The target is bacterial 2-amino-4-hydroxy-6-hydroxymethyldihydropteridine diphosphokinase.

Target sequence: MAILSLSLGSNIDVDINIHSAVTALQEKFSDLRCSSVYESEAIGFVGDKFLNLVAVTNCEADLQYIVDYLKALEDALGRDRSQPRFSARPIDIDILAYGEVSGSACGISLPRAEITQNAFVLRPLAELLPDSVHCPDGLTYAELWENFDQSSQKLWRIDLDRQQRLTNSS

Starting minibinder sequence: QEEEEEEEDEEEEEEERKLFRLFLKAFKRVMKAFDKAESSGSSESREEFAEAAREFNKEYRKYLKRMRERRRRRRRR

Computed backbone of the complex, before any changes:
């Protein structure tokens, strides 16, 4: 049993795709916990906003199974893995960390480098697991977030449920 | 008048919940087929998984279409 930490991101039909992905993950992992959803300042793109969150759960499966399972979920939610002519990404689900797994395995590298590089990964991760240690640094996620240059990557929390309610409560 | 609006809202919500439940049911079927394909490794089980995945995507597209139509109606108000 180890903590599985996932990053979820979407830039098309984001409220629908994020809700659907989280619900599907909850069917698989009944103890799934999710962070707030964050919008980040877009870099030079015209189009839909990019939204991200982190989800964590306890897991006993081997890493290859988890990799294959998440790929199947992304595919089922409409991800086109060929060279897309449209850059729409209904949902991306990335493994951030799995227990104490370290190094390259199963075609991925853990813990994921973006944990210390991207505010849209680190902030929600620190929200859920503030006291957990990022092994390469020996620092907790809360300490990493506190040390992060937060002005370099602006984020703000959003409420997807309110956006859906606005379409209902005119 | 207020009762009629509540009934229409409840009907829309029920249809949305129904489509969402169907998508989740198809998802559970995909994951069951995924586990069979992983454990057996046979070409037959992989084909079953691929078909389940196509059916799940079809159900999800129905749900997306319904939710997009709802958004369009709300914007016109």
């Amino acid at each position: 049993m180890a903590i599985l930490s996932l990053s979820l991101g979407s830039n098309i039909d984001v409220d629908i795709n994020i809700h659907s992905a989280v619900t599907a993950l909850q069917e698989k992992f009944s103890d799934l916990r999710c962070s707030s959803v964050y919008e980040s300042e877009a870099i030079g793109f015209v189009g839909d906003k990019f939204l991200n969150l982190v989800a964590v759960t306890n897991c006993e499966a081997d890493l290859q199974y988890i990799v294959d399972y998440l790929k199947a979920l992304e595919d089922a939610l409409g991800r086109d893995r060929s060279q897309p002519r449209f850059s729409a990404r209904p949902i991306d689900i990335d493994i951030l960390a799995y227990g104490e797994v370290s190094g390259s395995a199963c075609g991925i590298s853990l813990p994921r480098a973006e944990i210390t590089q991207n505010a849209f990964v680190l902030r929600p991760l620190a929200e859920l697991l503030p006291d957990s240690v990022h092994c390469p640094d020996g620092l907790t996620y809360a300490e990493l977030w506190e040390n992060f240059d937060q002005s370099s990557q602006k984020l703000w929390r959003i409420d997807l449920d309110r956006q859906q309610r606005l379409t209902n409560s005119s | 008048q207020e009762e009629e609006e509540e009934e229409e809202d409840e009907e829309e919500e029920e249809e949305e919940r129904k489509l969402f439940r169907l998508f989740l049911k198809a998802f559970k079927r995909v994951m069951k087929a995924f586990d069979k394909a992983e454990s057996s490794g046979s070409s037959e089980s992989r084909e079953e998984f691929a078909e389940a995945a196509r059916e799940f995507n079809k159900e999800y597209r129905k749900y997306l279409k319904r939710m997009r139509e709802r958004r369009r109606r709300r914007r016109r108000r």

All structures and binding outcomes described here are computed predictions, not measurements.

The first variant, F20Y/R68I/R70K, ranks worse than the starting design, which remains the running best. On the binder's first helix, Phe20 lies against target His19 and Thr23, whereas tyrosine keeps only Thr23. On the second helix, isoleucine at 68 still touches target Asp13 but cannot form the salt bridge that arginine makes. Position 70 has no lasting contact with either side chain. Binder Tyr60 also loses its hydrogen bond to target Ser20, and binder Tyr63 leaves target Ile16. The lost charge pair is a plausible cost, but the three substitutions cannot be judged separately.

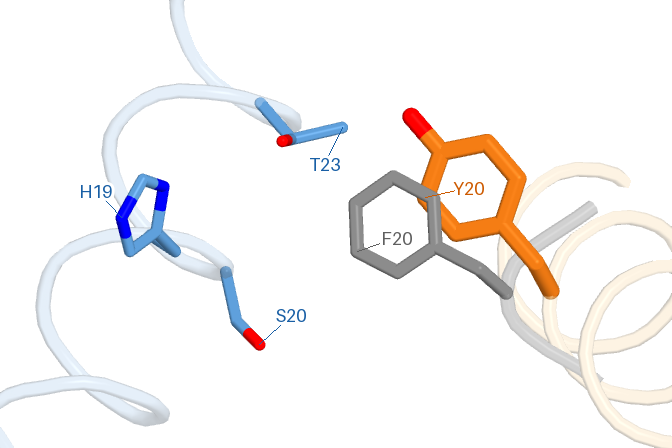
F20Y beside target His19, Ser20 and Thr23, with the old side chain in gray, the new one in orange and target residues in blue. These views use one predicted model apiece and draw its polar contacts as dashes; the text counts only contacts that most of the models share.

With M67Q, predicted binding is weaker. Met67, on the binder's second helix, rests against target Ile16. The glutamine variant cannot be placed on the target reliably, so its contacts are unknown. Glutamine is about as long as methionine but ends in a polar amide, which is probably a poor partner for the hydrocarbon side chain of isoleucine.

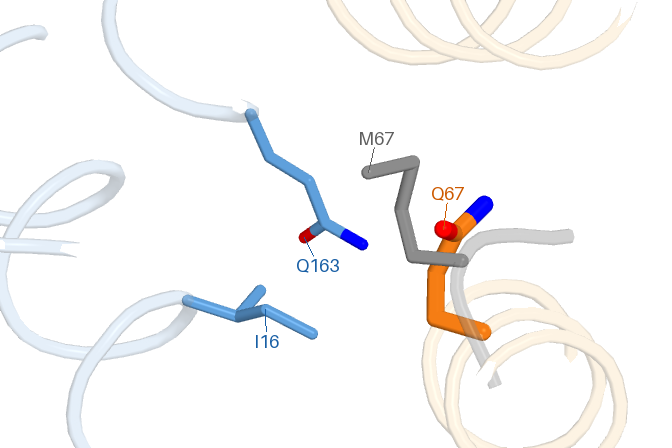
M67Q with target Ile16 and Gln163.

F56Y ranks far worse. Phe56, also on the second helix, covers target Ala76 and Leu77, and with tyrosine the prediction no longer settles on a bound arrangement. The only addition is a hydroxyl at the tip of the ring. A likely explanation is that this nonpolar patch has little room for the extra atom, or offers it no hydrogen bond to repay the loss of water.

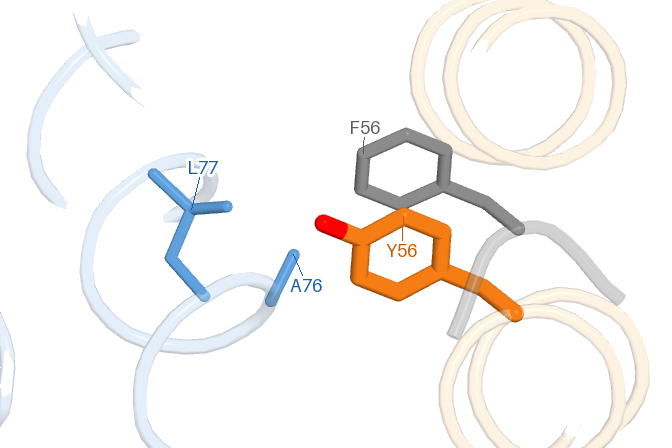
F56Y with target Ala76 and Leu77.

The modelled interaction gets much weaker with F34Y/R70K/R74G, and no dependable complex emerges. Phe34, on the binder's first helix, sits among target Tyr65, Asp68, Tyr69 and Ala72, while binder Arg70 and Arg74 have no persistent partners on the target. That makes the new hydroxyl at 34 the natural suspect. However, glycine can also loosen a helix, and this variant does not separate the effects.

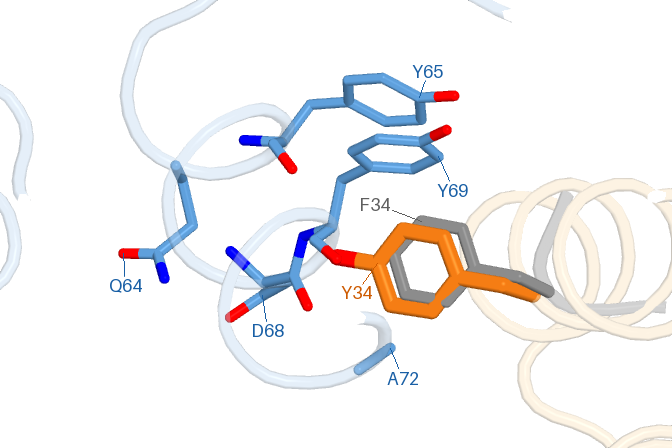
F34Y, with the variant laid onto the earlier design's pose, near target Gln64, Tyr65, Asp68, Tyr69 and Ala72.

F49L leaves predicted binding about the same and is not carried forward. Phe49, on the second helix, only grazes target Ala72, and the smaller leucine makes no consistent contact. Elsewhere, binder Glu38 comes to lie against target Tyr65. Position 49 seems to be at the margin of the interface, where giving up an aromatic ring costs little.

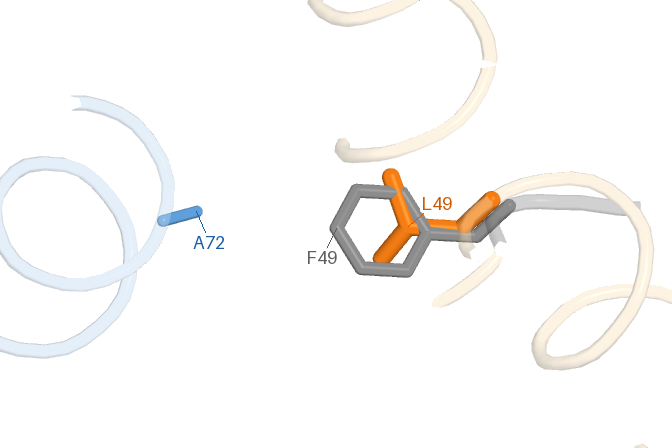
F49L with target Ala72.

Y63S ranks worse than the running best. Tyr63, on the second helix, leans on target Ile16, which the short serine does not reach. The binder also moves on the target. Its Phe27 picks up target Ala76, its Asp35 forms a salt bridge with target Lys28, and its Glu38 meets target Tyr65, while its Tyr60 loses packing against target Ser20. The new contacts apparently do not make up for removing the ring and disturbing the fit of the second helix.

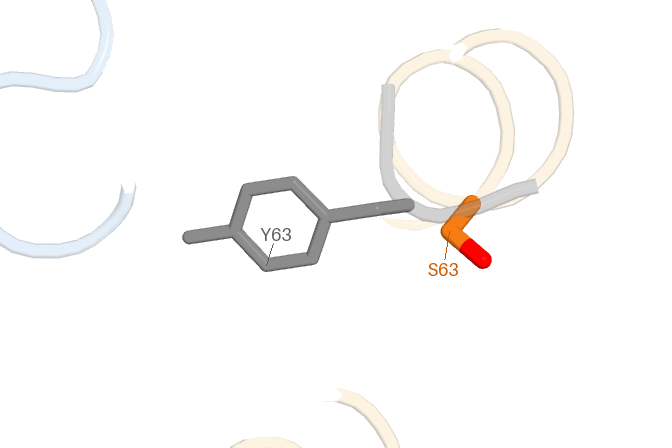
Y63S, with the old binder laid onto the new pose and no target residue close enough to be drawn.

For F34I, predicted binding is much weaker, and the binder's placement becomes uncertain. This time position 34 changes alone. Isoleucine is as nonpolar as phenylalanine, so hydrophobicity does not appear to be enough. The flat ring probably spans target Tyr65, Asp68, Tyr69 and Ala72 in a way that a shorter, branched side chain cannot.

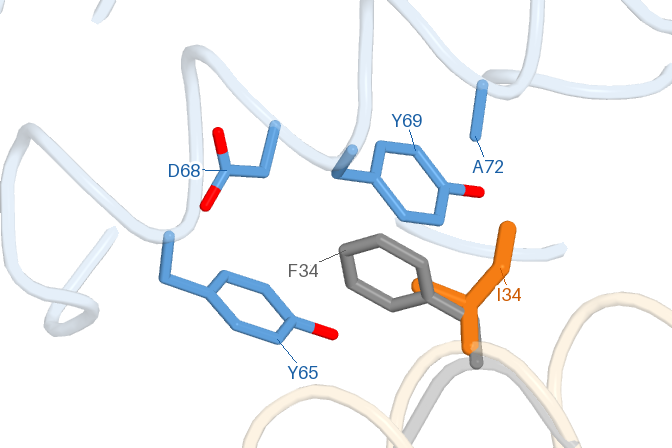
F34I, with the variant laid onto the earlier design's pose, near target Tyr65, Asp68, Tyr69 and Ala72.

With E38Y, the modelled interaction gets stronger, and this variant becomes the running best. Glu38, one turn beyond Phe34 on the binder's first helix, holds a negative charge close to target Asp68. Tyrosine removes that like-charge pairing, lies against target Tyr65 and Asp68, and hydrogen bonds to the backbone of Tyr65. Binder Asp35 also gains a salt bridge with target Lys28. The improvement plausibly combines relief from repulsion with new packing and a well-placed polar group.

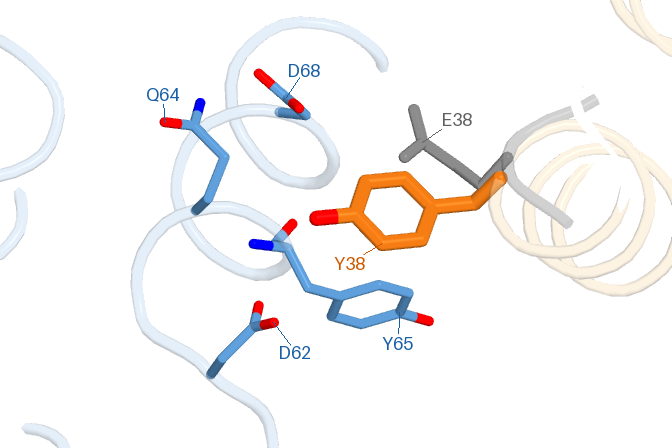
E38Y with target Asp62, Gln64, Tyr65 and Asp68.

F34E/F56W/R68S ranks far worse than the new running best and gives no trustworthy bound structure. Each substitution alters an existing contact. Glutamate replaces the ring at 34 with a negative charge near target Asp68, tryptophan adds bulk over target Ala76 and Leu77, and serine gives up the salt bridge from binder Arg68 to target Asp13. Any of these could contribute. The result agrees with the earlier sensitivity of positions 34 and 56 without showing which matters more.

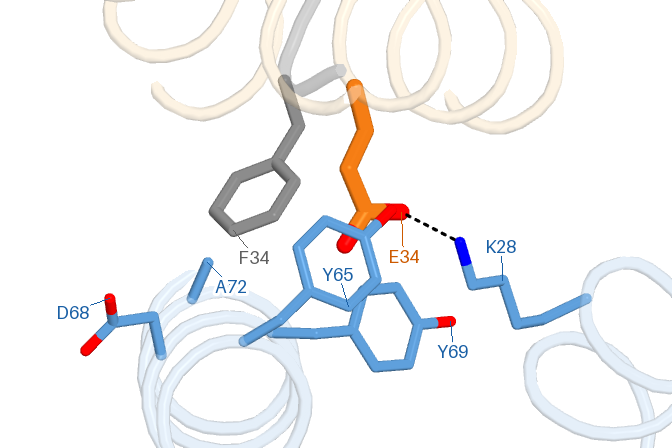
F34E with target Lys28, Tyr65, Asp68, Tyr69 and Ala72.

Predicted binding is weaker with Y38M, so tyrosine stays. Methionine still touches target Asp68, but both the packing against target Tyr65 and the hydrogen bond to its backbone disappear. So does the salt bridge between binder Asp35 and target Lys28. Since methionine is also uncharged, the comparison suggests that tyrosine does more than remove a repulsion, and that its ring and hydroxyl make useful contacts of their own.

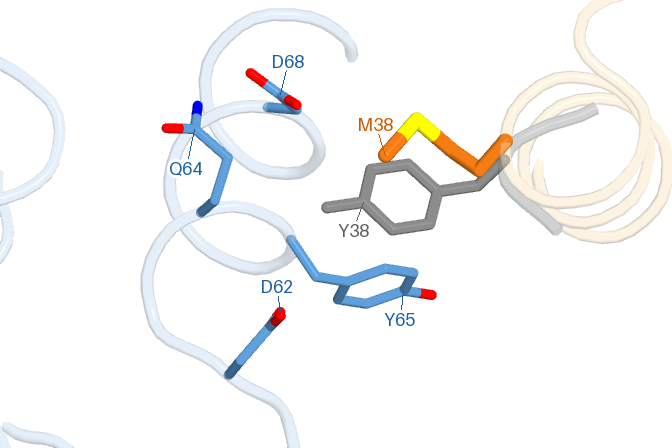
Y38M with target Asp62, Gln64, Tyr65 and Asp68.

The variant F27L/K28R/L64M ranks worse. Phe27, in the middle of the first helix, contacts target Ala24, Glu27 and Leu73. Leucine keeps Ala24 but otherwise meets target Ser20 and Leu77. Arginine at binder position 28 preserves lysine's salt bridge with target Glu27 and adds packing there, and methionine at 64 reaches target Asp13 as well as Ile16. The binder sits differently, and its Tyr60 loses the hydrogen bond to target Ser20. Because the other two substitutions keep their partners, loss of the ring at 27 is a reasonable but unproven explanation.

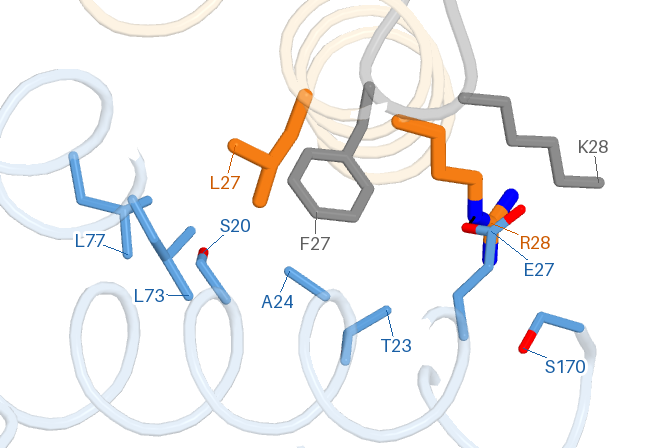
F27L/K28R with target Ser20, Thr23, Ala24, Glu27, Leu73 and Leu77.

With F34M/D35E/R71N, the modelled interaction gets much weaker, and the new contacts cannot be read with confidence. In the running best, binder Asp35 pairs with target Lys28 and both touches and hydrogen bonds to target Tyr65, while binder Arg71 forms salt bridges with target Asp13 and Asp15. Glutamate moves the charge at 35 farther out, asparagine removes the charge at 71, and methionine takes away the ring at 34. The cause cannot be isolated, although every replacement of Phe34 so far has accompanied a large drop.

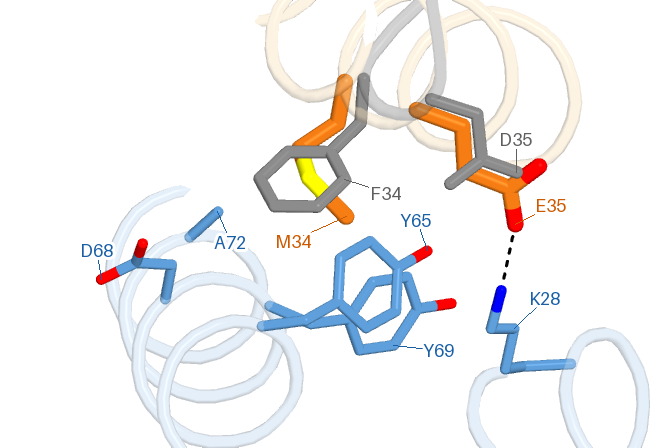
F34M/D35E with target Lys28, Tyr65, Asp68, Tyr69 and Ala72.

A53M ranks better and joins E38Y in the running best. Ala53, on the second helix, has no regular contact with the target, whereas methionine extends to target Asp75 and Ala76. The long, flexible side chain probably fills unused space beside binder Phe56. The gain comes despite losses elsewhere: binder Phe23 leaves target Ser20, binder Tyr63 leaves target Ile16, and binder Asn57 no longer hydrogen bonds to the backbone of target Ala76. These particular contacts therefore seem to be dispensable in this setting.

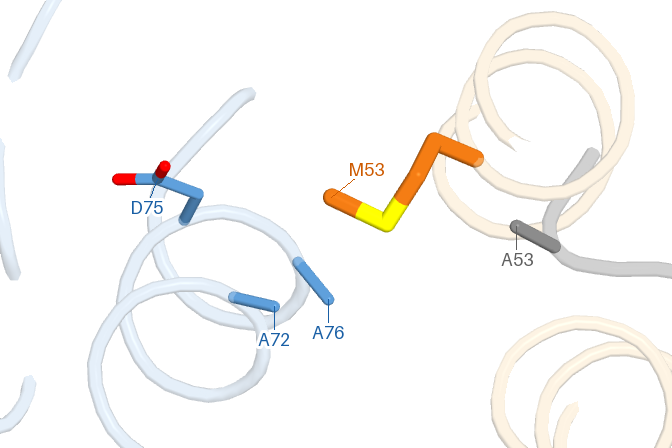
A53M with target Ala72, Asp75 and Ala76.

Predicted binding is essentially unchanged by R17Y, and the substitution is not kept. Neither arginine nor tyrosine at this early position on the first helix holds a contact with the target. Binder Leu24 gains a contact with target Glu27, with no evident benefit. A large side chain seems to add little where it has no stable surface to rest against.

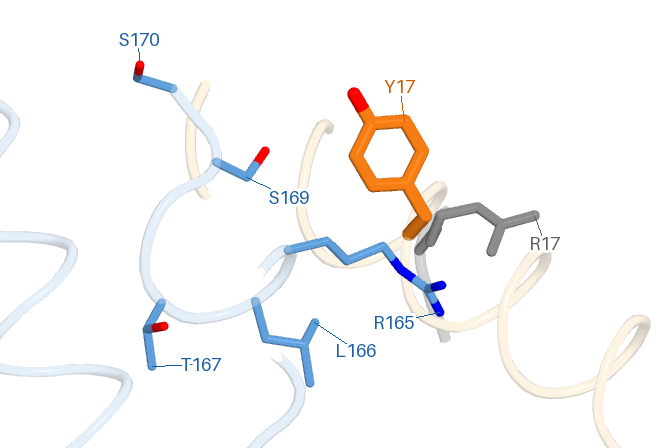
R17Y with target Arg165, Leu166, Thr167, Ser169 and Ser170.

F20D/K28R/N57K makes the modelled interaction stronger, and all three substitutions enter the running best. Aspartate at 20 trades phenylalanine's packing against target His19 and Thr23 for a hydrogen bond to His19. Arginine at 28 again keeps the salt bridge to target Glu27 and lies along that residue. On the second helix, Asn57 only brushes target Asp75, Ala76 and Arg79, whereas lysine rests against Asp75 and forms a salt bridge with it.

The binder settles into a different position, bringing its Phe23 against target Ser20, Thr23 and Leu77. Binder Met31 loses target Glu27 and Lys28, and binder Met53 loses target Asp75. Better polar pairing around the nonpolar contacts is a plausible reason for the gain, but no single substitution can take the credit, and K28R has also appeared in a variant that ranks worse.

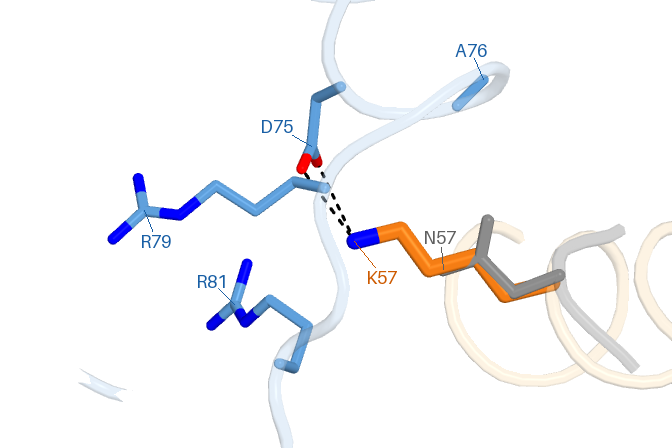
N57K with target Asp75, Ala76, Arg79 and Arg81.

D35V ranks far worse, leaving no well-defined complex, and Asp35 is retained. In the running best, this first-helix aspartate touches target Tyr65 and hydrogen bonds to it. Valine's side chain cannot make that bond, and its branching close to the backbone is not ideal for a helix. The site probably needs a suitably placed hydrogen-bonding group, although the size of the drop is hard to explain from these contacts alone.

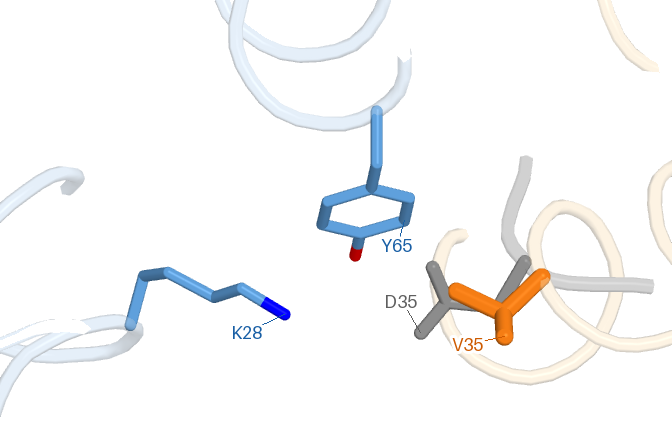
D35V, with the variant laid onto the earlier design's pose, near target Lys28 and Tyr65.

The best design overall carries F20D/K28R/E38Y/A53M/N57K. It ranks far better than the starting design, and its interface is predicted with confidence.

Final sequence: QEEEEEEEDEEEEEEERKLDRLFLKAFRRVMKAFDKAYSSGSSESREEFAEAMREFKKEYRKYLKRMRERRRRRRRR

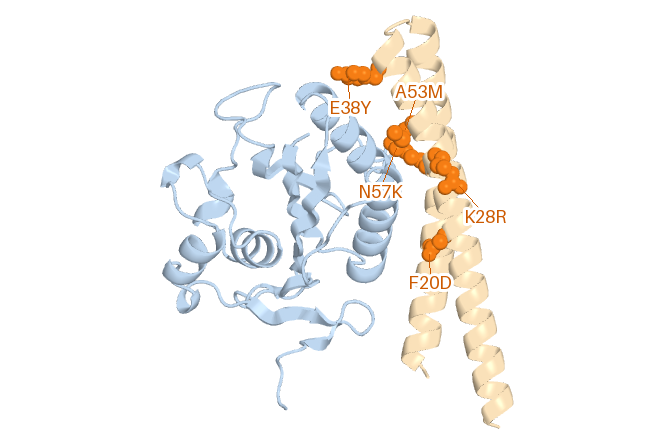
The whole final complex, with the target in pale blue, the binder in pale orange and the side chains that differ from the start as orange spheres.

Against this target, the predictions favor two binder helices that present aromatic and other nonpolar side chains to its helical face. The clearest preferences are for phenylalanine at binder position 34, among target Tyr65, Asp68, Tyr69 and Ala72, and at 56, over target Ala76 and Leu77. Next to these, the models favor aspartate at 35 and tyrosine at 38, both hydrogen bonding to target Tyr65, and methionine at 53 reaching target Ala76. Methionine at 67, against target Ile16, is preferred to glutamine, and tyrosine at 63 to serine. Binder Phe23, Leu24, Phe27, Met31 and Tyr60 fill out the modelled interface, though none is tested alone.

Around this core, the best design pairs positive side chains with the target's acids: binder Arg28 with target Glu27, binder Lys57 with target Asp75, binder Arg68 with target Asp13, and binder Arg71 with target Asp13 and Asp15. Binder Asp20 adds a hydrogen bond to target His19. Support for these pairings is less direct, since they change only in combination, while positions 17 and 49 tolerate the substitutions tried. The predictions argue against replacing Phe34 or Phe56 even with close relatives, putting valine at 35, making position 67 polar, or leaving a negative charge beside target Asp68.